A nanobody against ornithine carbamoyltransferase

The target is ornithine carbamoyltransferase from Sphaerotilaceae, possibly a single domain of it: MNSNLDHRRPAPSLPFTTVDGRRRLLDAAQALYQAADAGAPQRPLRGKNIALLSESYDADDTRDLIRAATEAGAQVARIRPSEAGLHDLTTARMLGRLYDAILCEGMPAELVCTLRRETGVPVHADLCDLLPDLQAEADAEPGLPRCAGRTYLLQALLVDTLG

The starting design is a nanobody of 121 residues: QVQLQESGGGLVQPGGSLRLSCAASGRIFNLKAMSWFRQAPGKEREFVAVAGVRSGSTFYADSVQGRFTVSRDDAKNTVYLQMNSLKPEDTAVYYCAIFGEDPEGNLYAYWGQGTQVTVSS

A model of the two together, with the target as the first chain:
């Protein structure tokens, strides 16, 4: 059975797919960069507890996501559902009481939908899939540094999506 | 190593009350939540209530909202479940679960062995 039926799954939501949304993220990222370059780095996620659900944390992309969030002031919990003693989807409801937001990397769509419905906090899936696009945006934006611009865009995205 | 000891279960008539407790011994680096689950005969284990440690917030399953109250005594490392207006469908083994993070930020859960609650006339 080929997987053509699965190509209809919703792509991850990306707030900068509109012209206005893209400009807002770029402006926010530039502000973060300019503050850091001036010796006053901002921590817009200070006080936020973020749960990251994944079965693997070895990939560079996952490390980059965690680093971007923690440099912006968040605490990131790494949750491996298979190893954390979470035995069914209903126990996942607790995540909304423990964390301010939930990020899912490589999780089944049914679990992501359940978390969105049941937790009452922002839930986003597969942000690592956006890293190539964020890199391209950072490379094309003169107001962002070449090596760290993706990180500032990712931080801006996290701030926008976590509220 | 963390050890959990539940107590307070028993037999009660419909409309009655019970108070469960769960004492934790041992060290949890960053305690996040203390919670209750239950498993009725022939059914899957289900969430009942949680008390978040840092926020102090509580959350309940719809089936127990308004009848059950979860609380904590931090000095005793103990979580309680006050169960009022008990119904036969509350009959289950009740499990304490405690959630904590290690220094790397990994979340772990520790489970108690359970205490039986039976509601029957």
């Amino acid at each position: 059975m080929n997987s053509n039926l699965d190509h209809r799954r919703p792509a991850p939501s990306l707030p900068f797919t509109t012209v206005d949304g893209r400009r807002r993220l770029l402006d926010a990222a530039q502000a973060l960069y300019q503050a850091a370059d001036a010796g006053a780095p901002q921590r817009p996620l200070r006080g936020k507890n973020i749960a990251l659900l994944s079965e693997s944390y070895d990939a560079d992309d996952t490390r980059d996501l965690i680093r971007a969030a923690t440099e912006a002031g968040a605490q990131v919990a790494r949750i491996r559902p298979s190893e954390a003693g979470l035995h069914d989807l209903t126990t996942a409801r607790m995540l909304g009481r423990l964390y301010d937001a939930i990020l899912c990397e490589g999780m089944p769509a049914e679990l992501v939908c359940t978390l969105r419905r049941e937790t009452g906090v922002p839930v986003h899936a597969d942000l690592c899939d956006l890293l190539p696009d964020l890199q391209a945006e950072a490379d094309a934006e003169p107001g962002l540094p070449r090596c760290a611009g993706r990180t500032y865009l990712l931080q801006a995205l996290l701030v926008d999506t976590l509220g | 190593q963390v050890q959990l000891q539940e107590s307070g279960g028993g037999l009660v008539q419909p409309g009655g009350s019970l108070r469960l407790s769960c004492a934790a011994s041992g060290r949890i680096f960053n305690l996040k939540a203390m919670s209750w689950f239950r498993q009725a005969p022939g059914k899957e284990r289900e969430f009942v209530a949680v008390a978040g440690v840092r926020s102090g917030s509580t959350f309940y399953a719809d089936s127990v909202q308004g009848r059950f109250t979860v609380s904590r005594d931090d000095a005793k490392n103990t979580v309680y479940l006050q169960m009022n207006s008990l119904k036969p469908e509350d009959t289950a083994v009740y499990y304490c679960a405690i959630f904590g993070e290690d220094p790397e930020g990994n979340l772990y859960a520790y489970w108690g062995q359970g205490t039986q609650v039976t509601v029957s006339s």

Residues are numbered sequentially along each chain, without an antibody scheme. All structures and outcomes here come from computation, and none has been measured in an experiment.

The nanobody lies across a helical surface and an adjoining strand. Its Phe47, Val50 and Phe99 gather around the target's Met94, while its Lys32, Ala33, Phe37 and Phe59 rest against the target's Tyr99, Leu98, Thr91 and Arg97, respectively. In the binder's CDR3 loop, Glu101 hydrogen-bonds to the target's Tyr99, and Gly105 and Leu107 pair their backbones with that of the target's Arg78. Each variant is compared with the parent sequence, the best design up to that point.

What happens when Glu101Leu puts a hydrocarbon in place of an acid in CDR3? The variant ranks far lower and is dropped. Glutamate forms a hydrogen bond with the target's Tyr99, which a leucine side chain cannot do. The model no longer places the nanobody reliably, suggesting that this polar link helps anchor the loop.

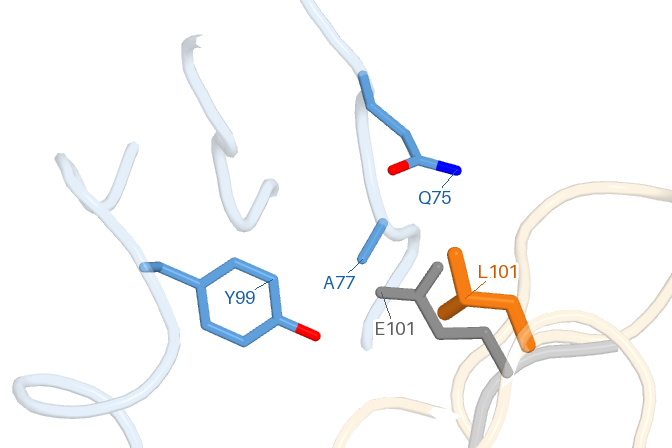
Glu101Leu beside the target's Gln75, Ala77 and Tyr99, with the old side chain gray, the new one orange and target residues blue. Dashes in these pictures mark polar contacts in a single prediction; the text counts only contacts that most of the models share.

How does Arg54Gly, in CDR2, fare? It ranks lower, so arginine stays. That arginine only grazes the target's Asn49, yet with glycine no dependable arrangement of the complex emerges. So faint a contact does not explain the loss, though glycine may loosen the loop.

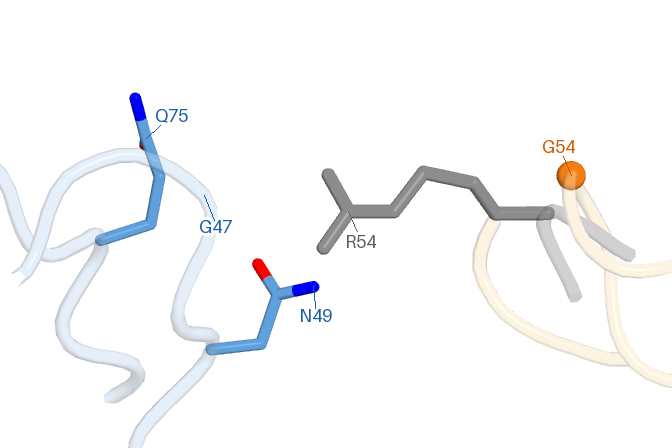
Arg54Gly with the target's Gly47, Asn49 and Gln75.

What about Lys32Met, which removes a charge from CDR1 but keeps a long side chain? By the model, this variant is much less likely to bind, and it is discarded. Lysine lies against the target's Tyr99, whereas with methionine the nanobody's position becomes uncertain. Length alone seems insufficient, and the charged tip may matter, perhaps through attraction to the aromatic ring.

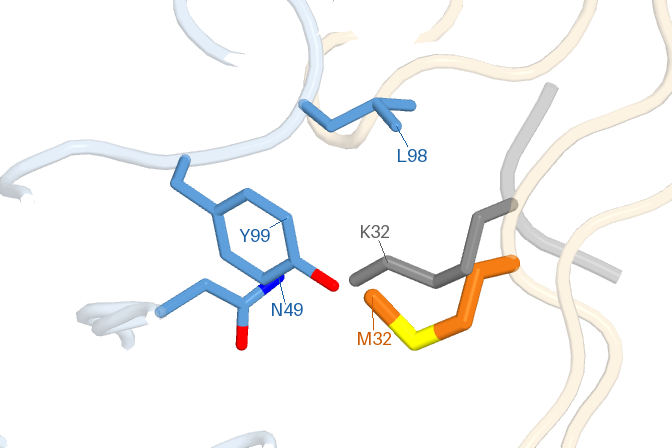
Lys32Met with the target's Asn49, Leu98 and Tyr99.

How does the interface take Ser35Asn, also in CDR1? The change is predicted to be strongly deleterious and is not kept. Serine just brushes the target's Met94, and asparagine leaves the model without a convincing fit. A larger polar group may be hard to accommodate beside that hydrophobic side chain.

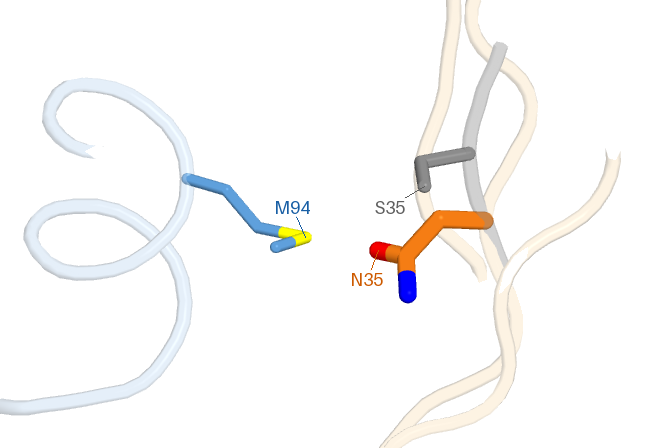
Ser35Asn with the target's Met94.

What does an aromatic ring do in CDR3, with Leu107Phe? This variant ranks higher and becomes the parent sequence. Leucine pairs its backbone with the target's Arg78 and leans on Ile79. Phenylalanine does both and also reaches the target's Ala84 and Tyr99, so it probably fills this largely nonpolar hollow more completely. Elsewhere, the binder's Glu101 gains contact with the target's Ala77, while its Phe37 leaves Thr91 and its Asn106 loses a hydrogen bond to Arg80.

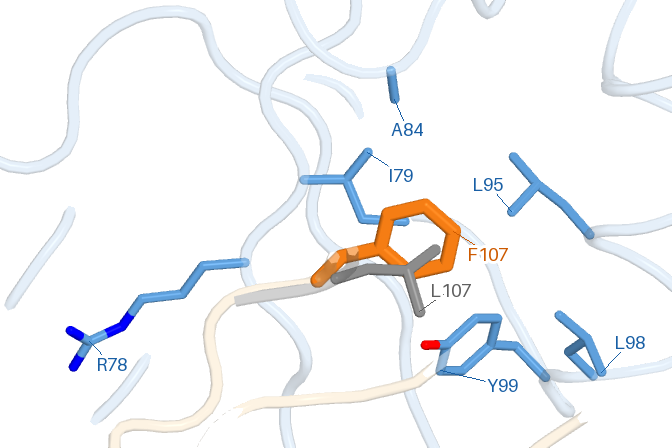
Leu107Phe with the target's Arg78, Ile79, Ala84, Leu95, Leu98 and Tyr99.

And if Glu104Ser shortens a side chain in the same loop? The change is predicted to be neutral, and the parent sequence stands. Glutamate has only a glancing contact with the target's Arg78, while serine makes a hydrogen bond to it involving the backbone. The opposite charges apparently contribute little here, or the new bond offsets their loss.

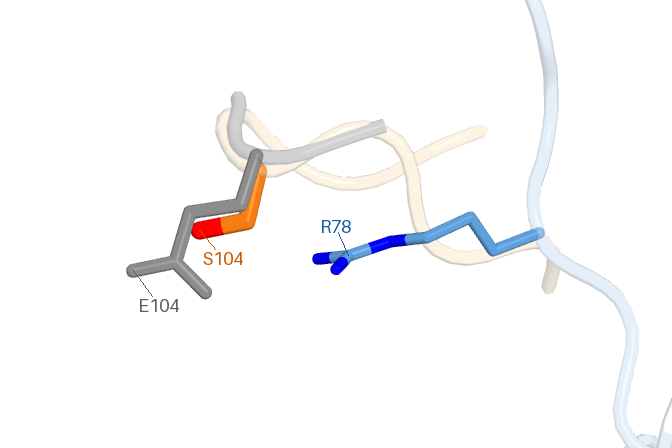
Glu104Ser with the target's Arg78.

What follows when Phe99Trp enlarges a ring in CDR3? The variant is more likely to bind, by the model, and is carried forward, so the parent sequence now holds both Phe107 and Trp99. Phenylalanine at position 99 sits against the target's Met94, but tryptophan spans Thr91, Met94 and Leu98. Covering more of this helical face plausibly outweighs the contact lost between the binder's Phe47 and the target's Thr90.

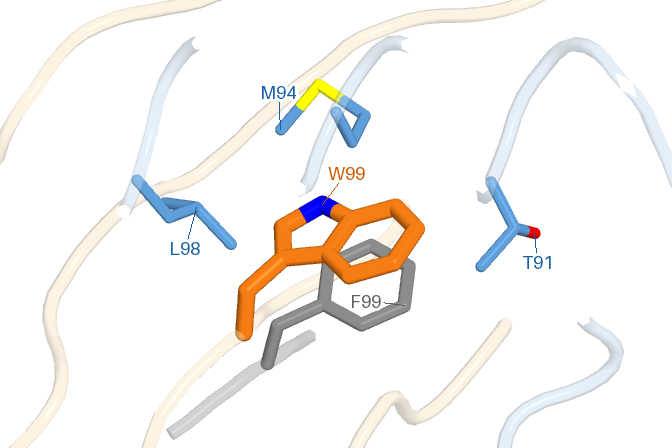
Phe99Trp with the target's Thr91, Met94 and Leu98.

How does Phe107Thr, with its small, branched, polar side chain, compare? It ranks far lower and is set aside. In the current parent sequence, Phe107 nestles among the target's Ile79, Ala84, Leu95 and Tyr99. With threonine the model cannot settle on a placement. Threonine suits strands in general, but is probably too short and polar for this hollow.

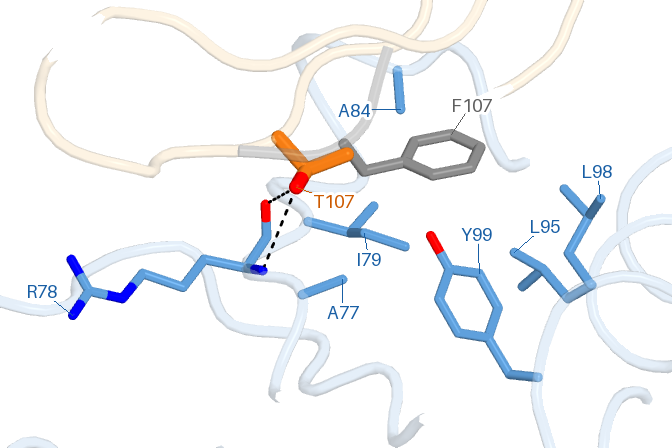
Phe107Thr with the target's Ala77, Arg78, Ile79, Ala84, Leu95, Leu98 and Tyr99.

What comes of adding an acidic side chain to CDR3 with Gly100Asp? The prediction is strongly deleterious, so glycine remains. Glycine lightly touches the target's Tyr99, whereas aspartate finds no lasting partner and the nanobody shifts. The binder's Phe47 takes over the target's Thr90 from Phe37, and its Phe107 loses the target's Leu95. Glycine may allow a loop shape that seats its neighbors well.

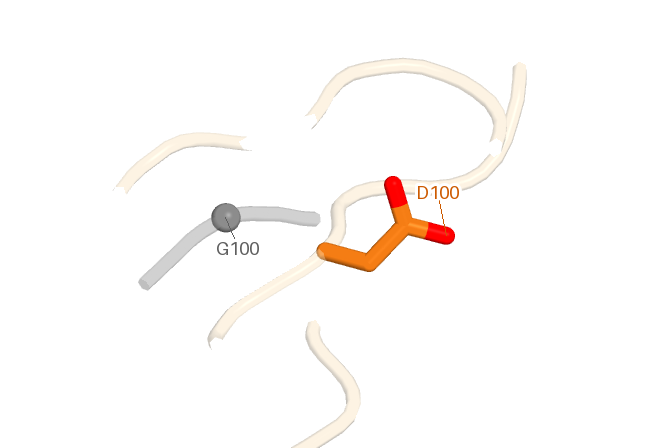
Gly100Asp, with no target residue near enough to be drawn.

What if Phe107Leu restores the original residue, now alongside Trp99? This variant ranks far below the parent sequence and is dropped. Leucine retains the backbone pairing with the target's Arg78 and the contact with Ile79, but gives up Ala84, Leu95 and Tyr99. The binder's Ala33 picks up the target's Leu98 and its Phe47 picks up Thr90, yet its Phe37 loses Thr90, and both of these phenylalanines lose Met94. Being hydrophobic is seemingly not enough at position 107 without the ring's reach.

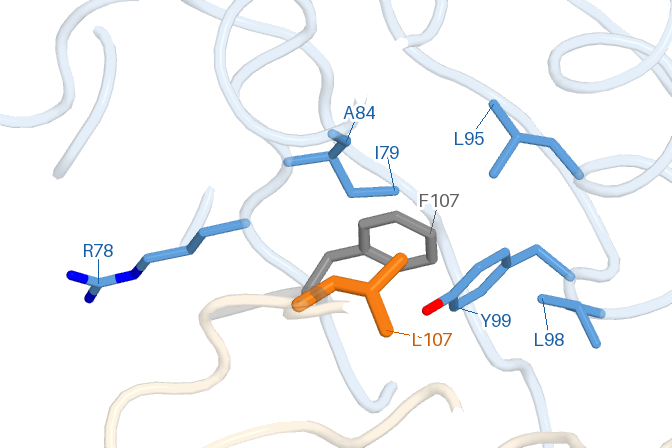
Phe107Leu with the target's Arg78, Ile79, Ala84, Leu95, Leu98 and Tyr99.

How does the other end of the backbone pairing respond to Gly105Lys? The variant ranks about level with the parent sequence and is not adopted. Lysine preserves glycine's backbone bond with the target's Arg78 and adds a hydrogen bond to Gln75. The backbone seems to do the work here, and a bond from a flexible side chain may gain little over one to water.

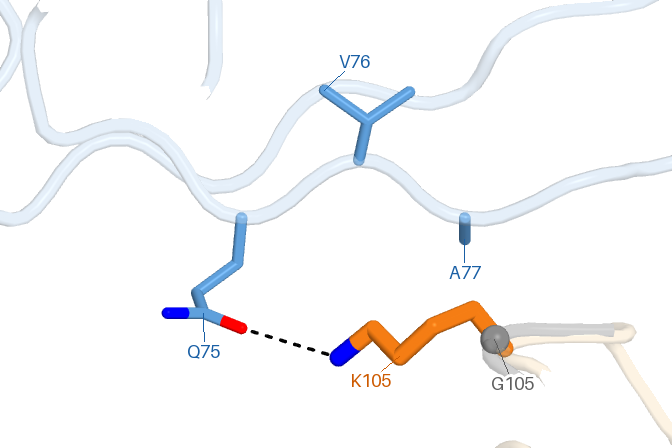
Gly105Lys with the target's Gln75, Val76 and Ala77.

What is the effect of Trp99Gln, which trades a ring for an amide? The model finds it much less likely to bind, and tryptophan is retained. Tryptophan covers the target's Thr91, Met94 and Leu98, while glutamine yields no trustworthy complex. Together with the earlier step from phenylalanine, this suggests that the patch favors a broad, mostly nonpolar surface.

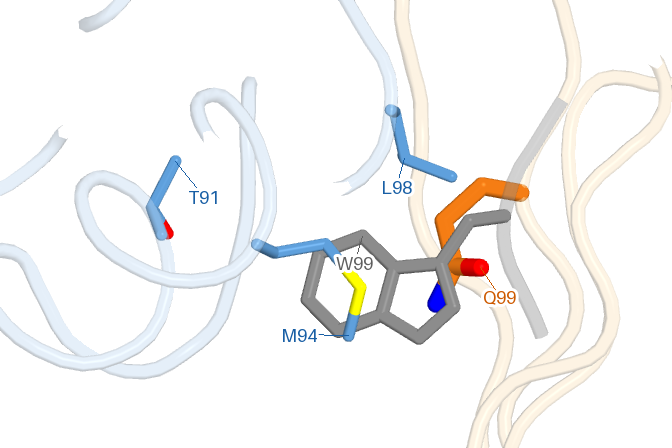
Trp99Gln with the target's Thr91, Met94 and Leu98.

What about exchanging one ring for another in CDR2, with Phe59His? The change is predicted to be roughly neutral, and phenylalanine stays. Phenylalanine lies against the target's Arg97, which histidine merely skims. Close contact with that arginine therefore seems dispensable, at least when a flat ring remains.

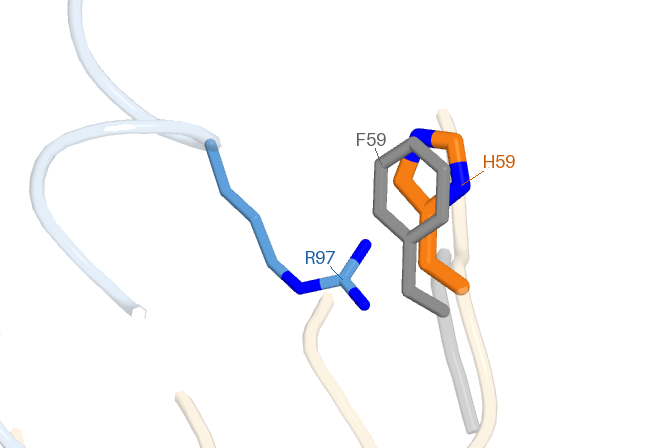
Phe59His with the target's Arg97.

What happens when Phe107Gly removes a side chain altogether? The variant ranks much lower and is discarded. The backbone pairing with the target's Arg78 survives, but the contacts with Ile79, Ala84, Leu95 and Tyr99 vanish, while the binder's Ala33 gains the target's Leu98. As with leucine and threonine, the likely cause is an underfilled hollow, for which backbone bonds do not compensate.

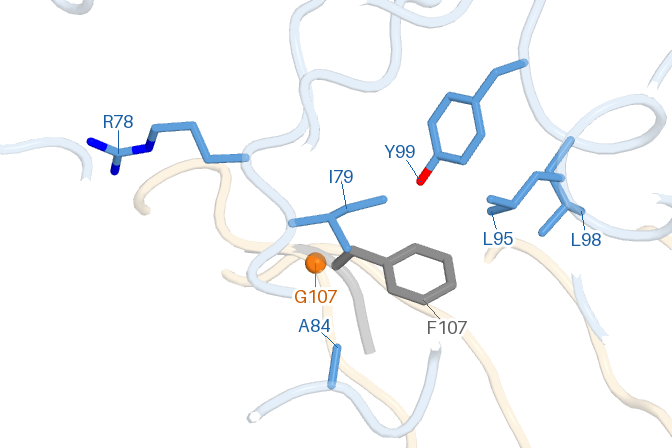
Phe107Gly with the target's Arg78, Ile79, Ala84, Leu95, Leu98 and Tyr99.

How does an aliphatic side chain do in CDR2, with Phe59Leu? It ranks lower and is not kept. Leucine maintains phenylalanine's contact with the target's Arg97 and adds Arg93, but the binder's Phe107 slips away from the target's Leu95. Since histidine is tolerated, a flat ring may seat the nanobody better, although the local contacts alone do not explain the drop.

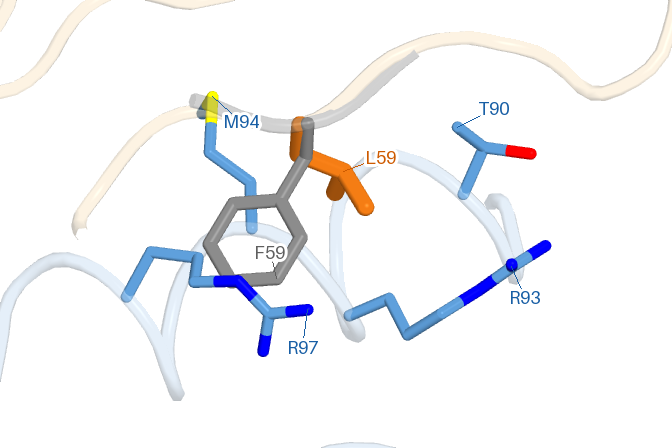
Phe59Leu with the target's Thr90, Arg93, Met94 and Arg97, the old binder being superimposed on the new position.

The best design overall combines Leu107Phe and Phe99Trp. It ranks far higher than the starting design, and its interface is predicted with confidence.

Its sequence is: QVQLQESGGGLVQPGGSLRLSCAASGRIFNLKAMSWFRQAPGKEREFVAVAGVRSGSTFYADSVQGRFTVSRDDAKNTVYLQMNSLKPEDTAVYYCAIWGEDPEGNFYAYWGQGTQVTVSS

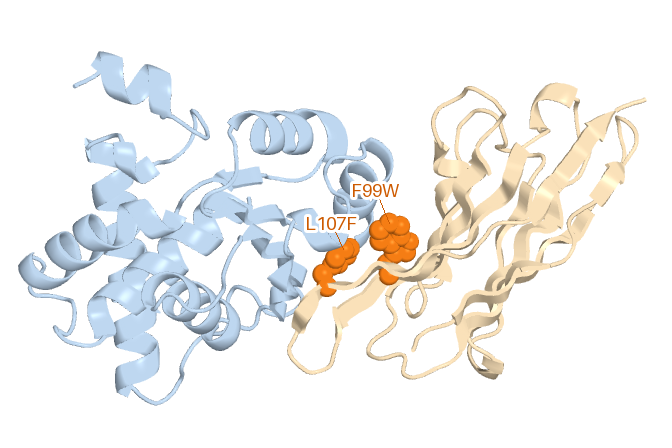
The whole final complex, with the target pale blue, the binder pale orange and the side chains that differ from the start as orange spheres.

So what does this target want from a binder? The predictions favor large aromatic side chains in CDR3: tryptophan at position 99 across the target's Thr91, Met94 and Leu98, and phenylalanine at 107 among the target's Ile79, Ala84, Leu95 and Tyr99. The binder's Phe37 and Phe47 flank the target's Met94, though neither is varied here. The predictions also favor keeping the binder's Lys32 and Glu101 against the target's Tyr99, with backbone pairing from positions 105 and 107 to the target's Arg78.

Binder positions 104 and 105 tolerate the side chains tried, and 59 accepts phenylalanine or histidine. The model argues against smaller or polar replacements at 99 and 107, nonpolar ones at 32 and 101, leucine at 59, glycine in place of Arg54, and added polar bulk at Ser35 or Gly100.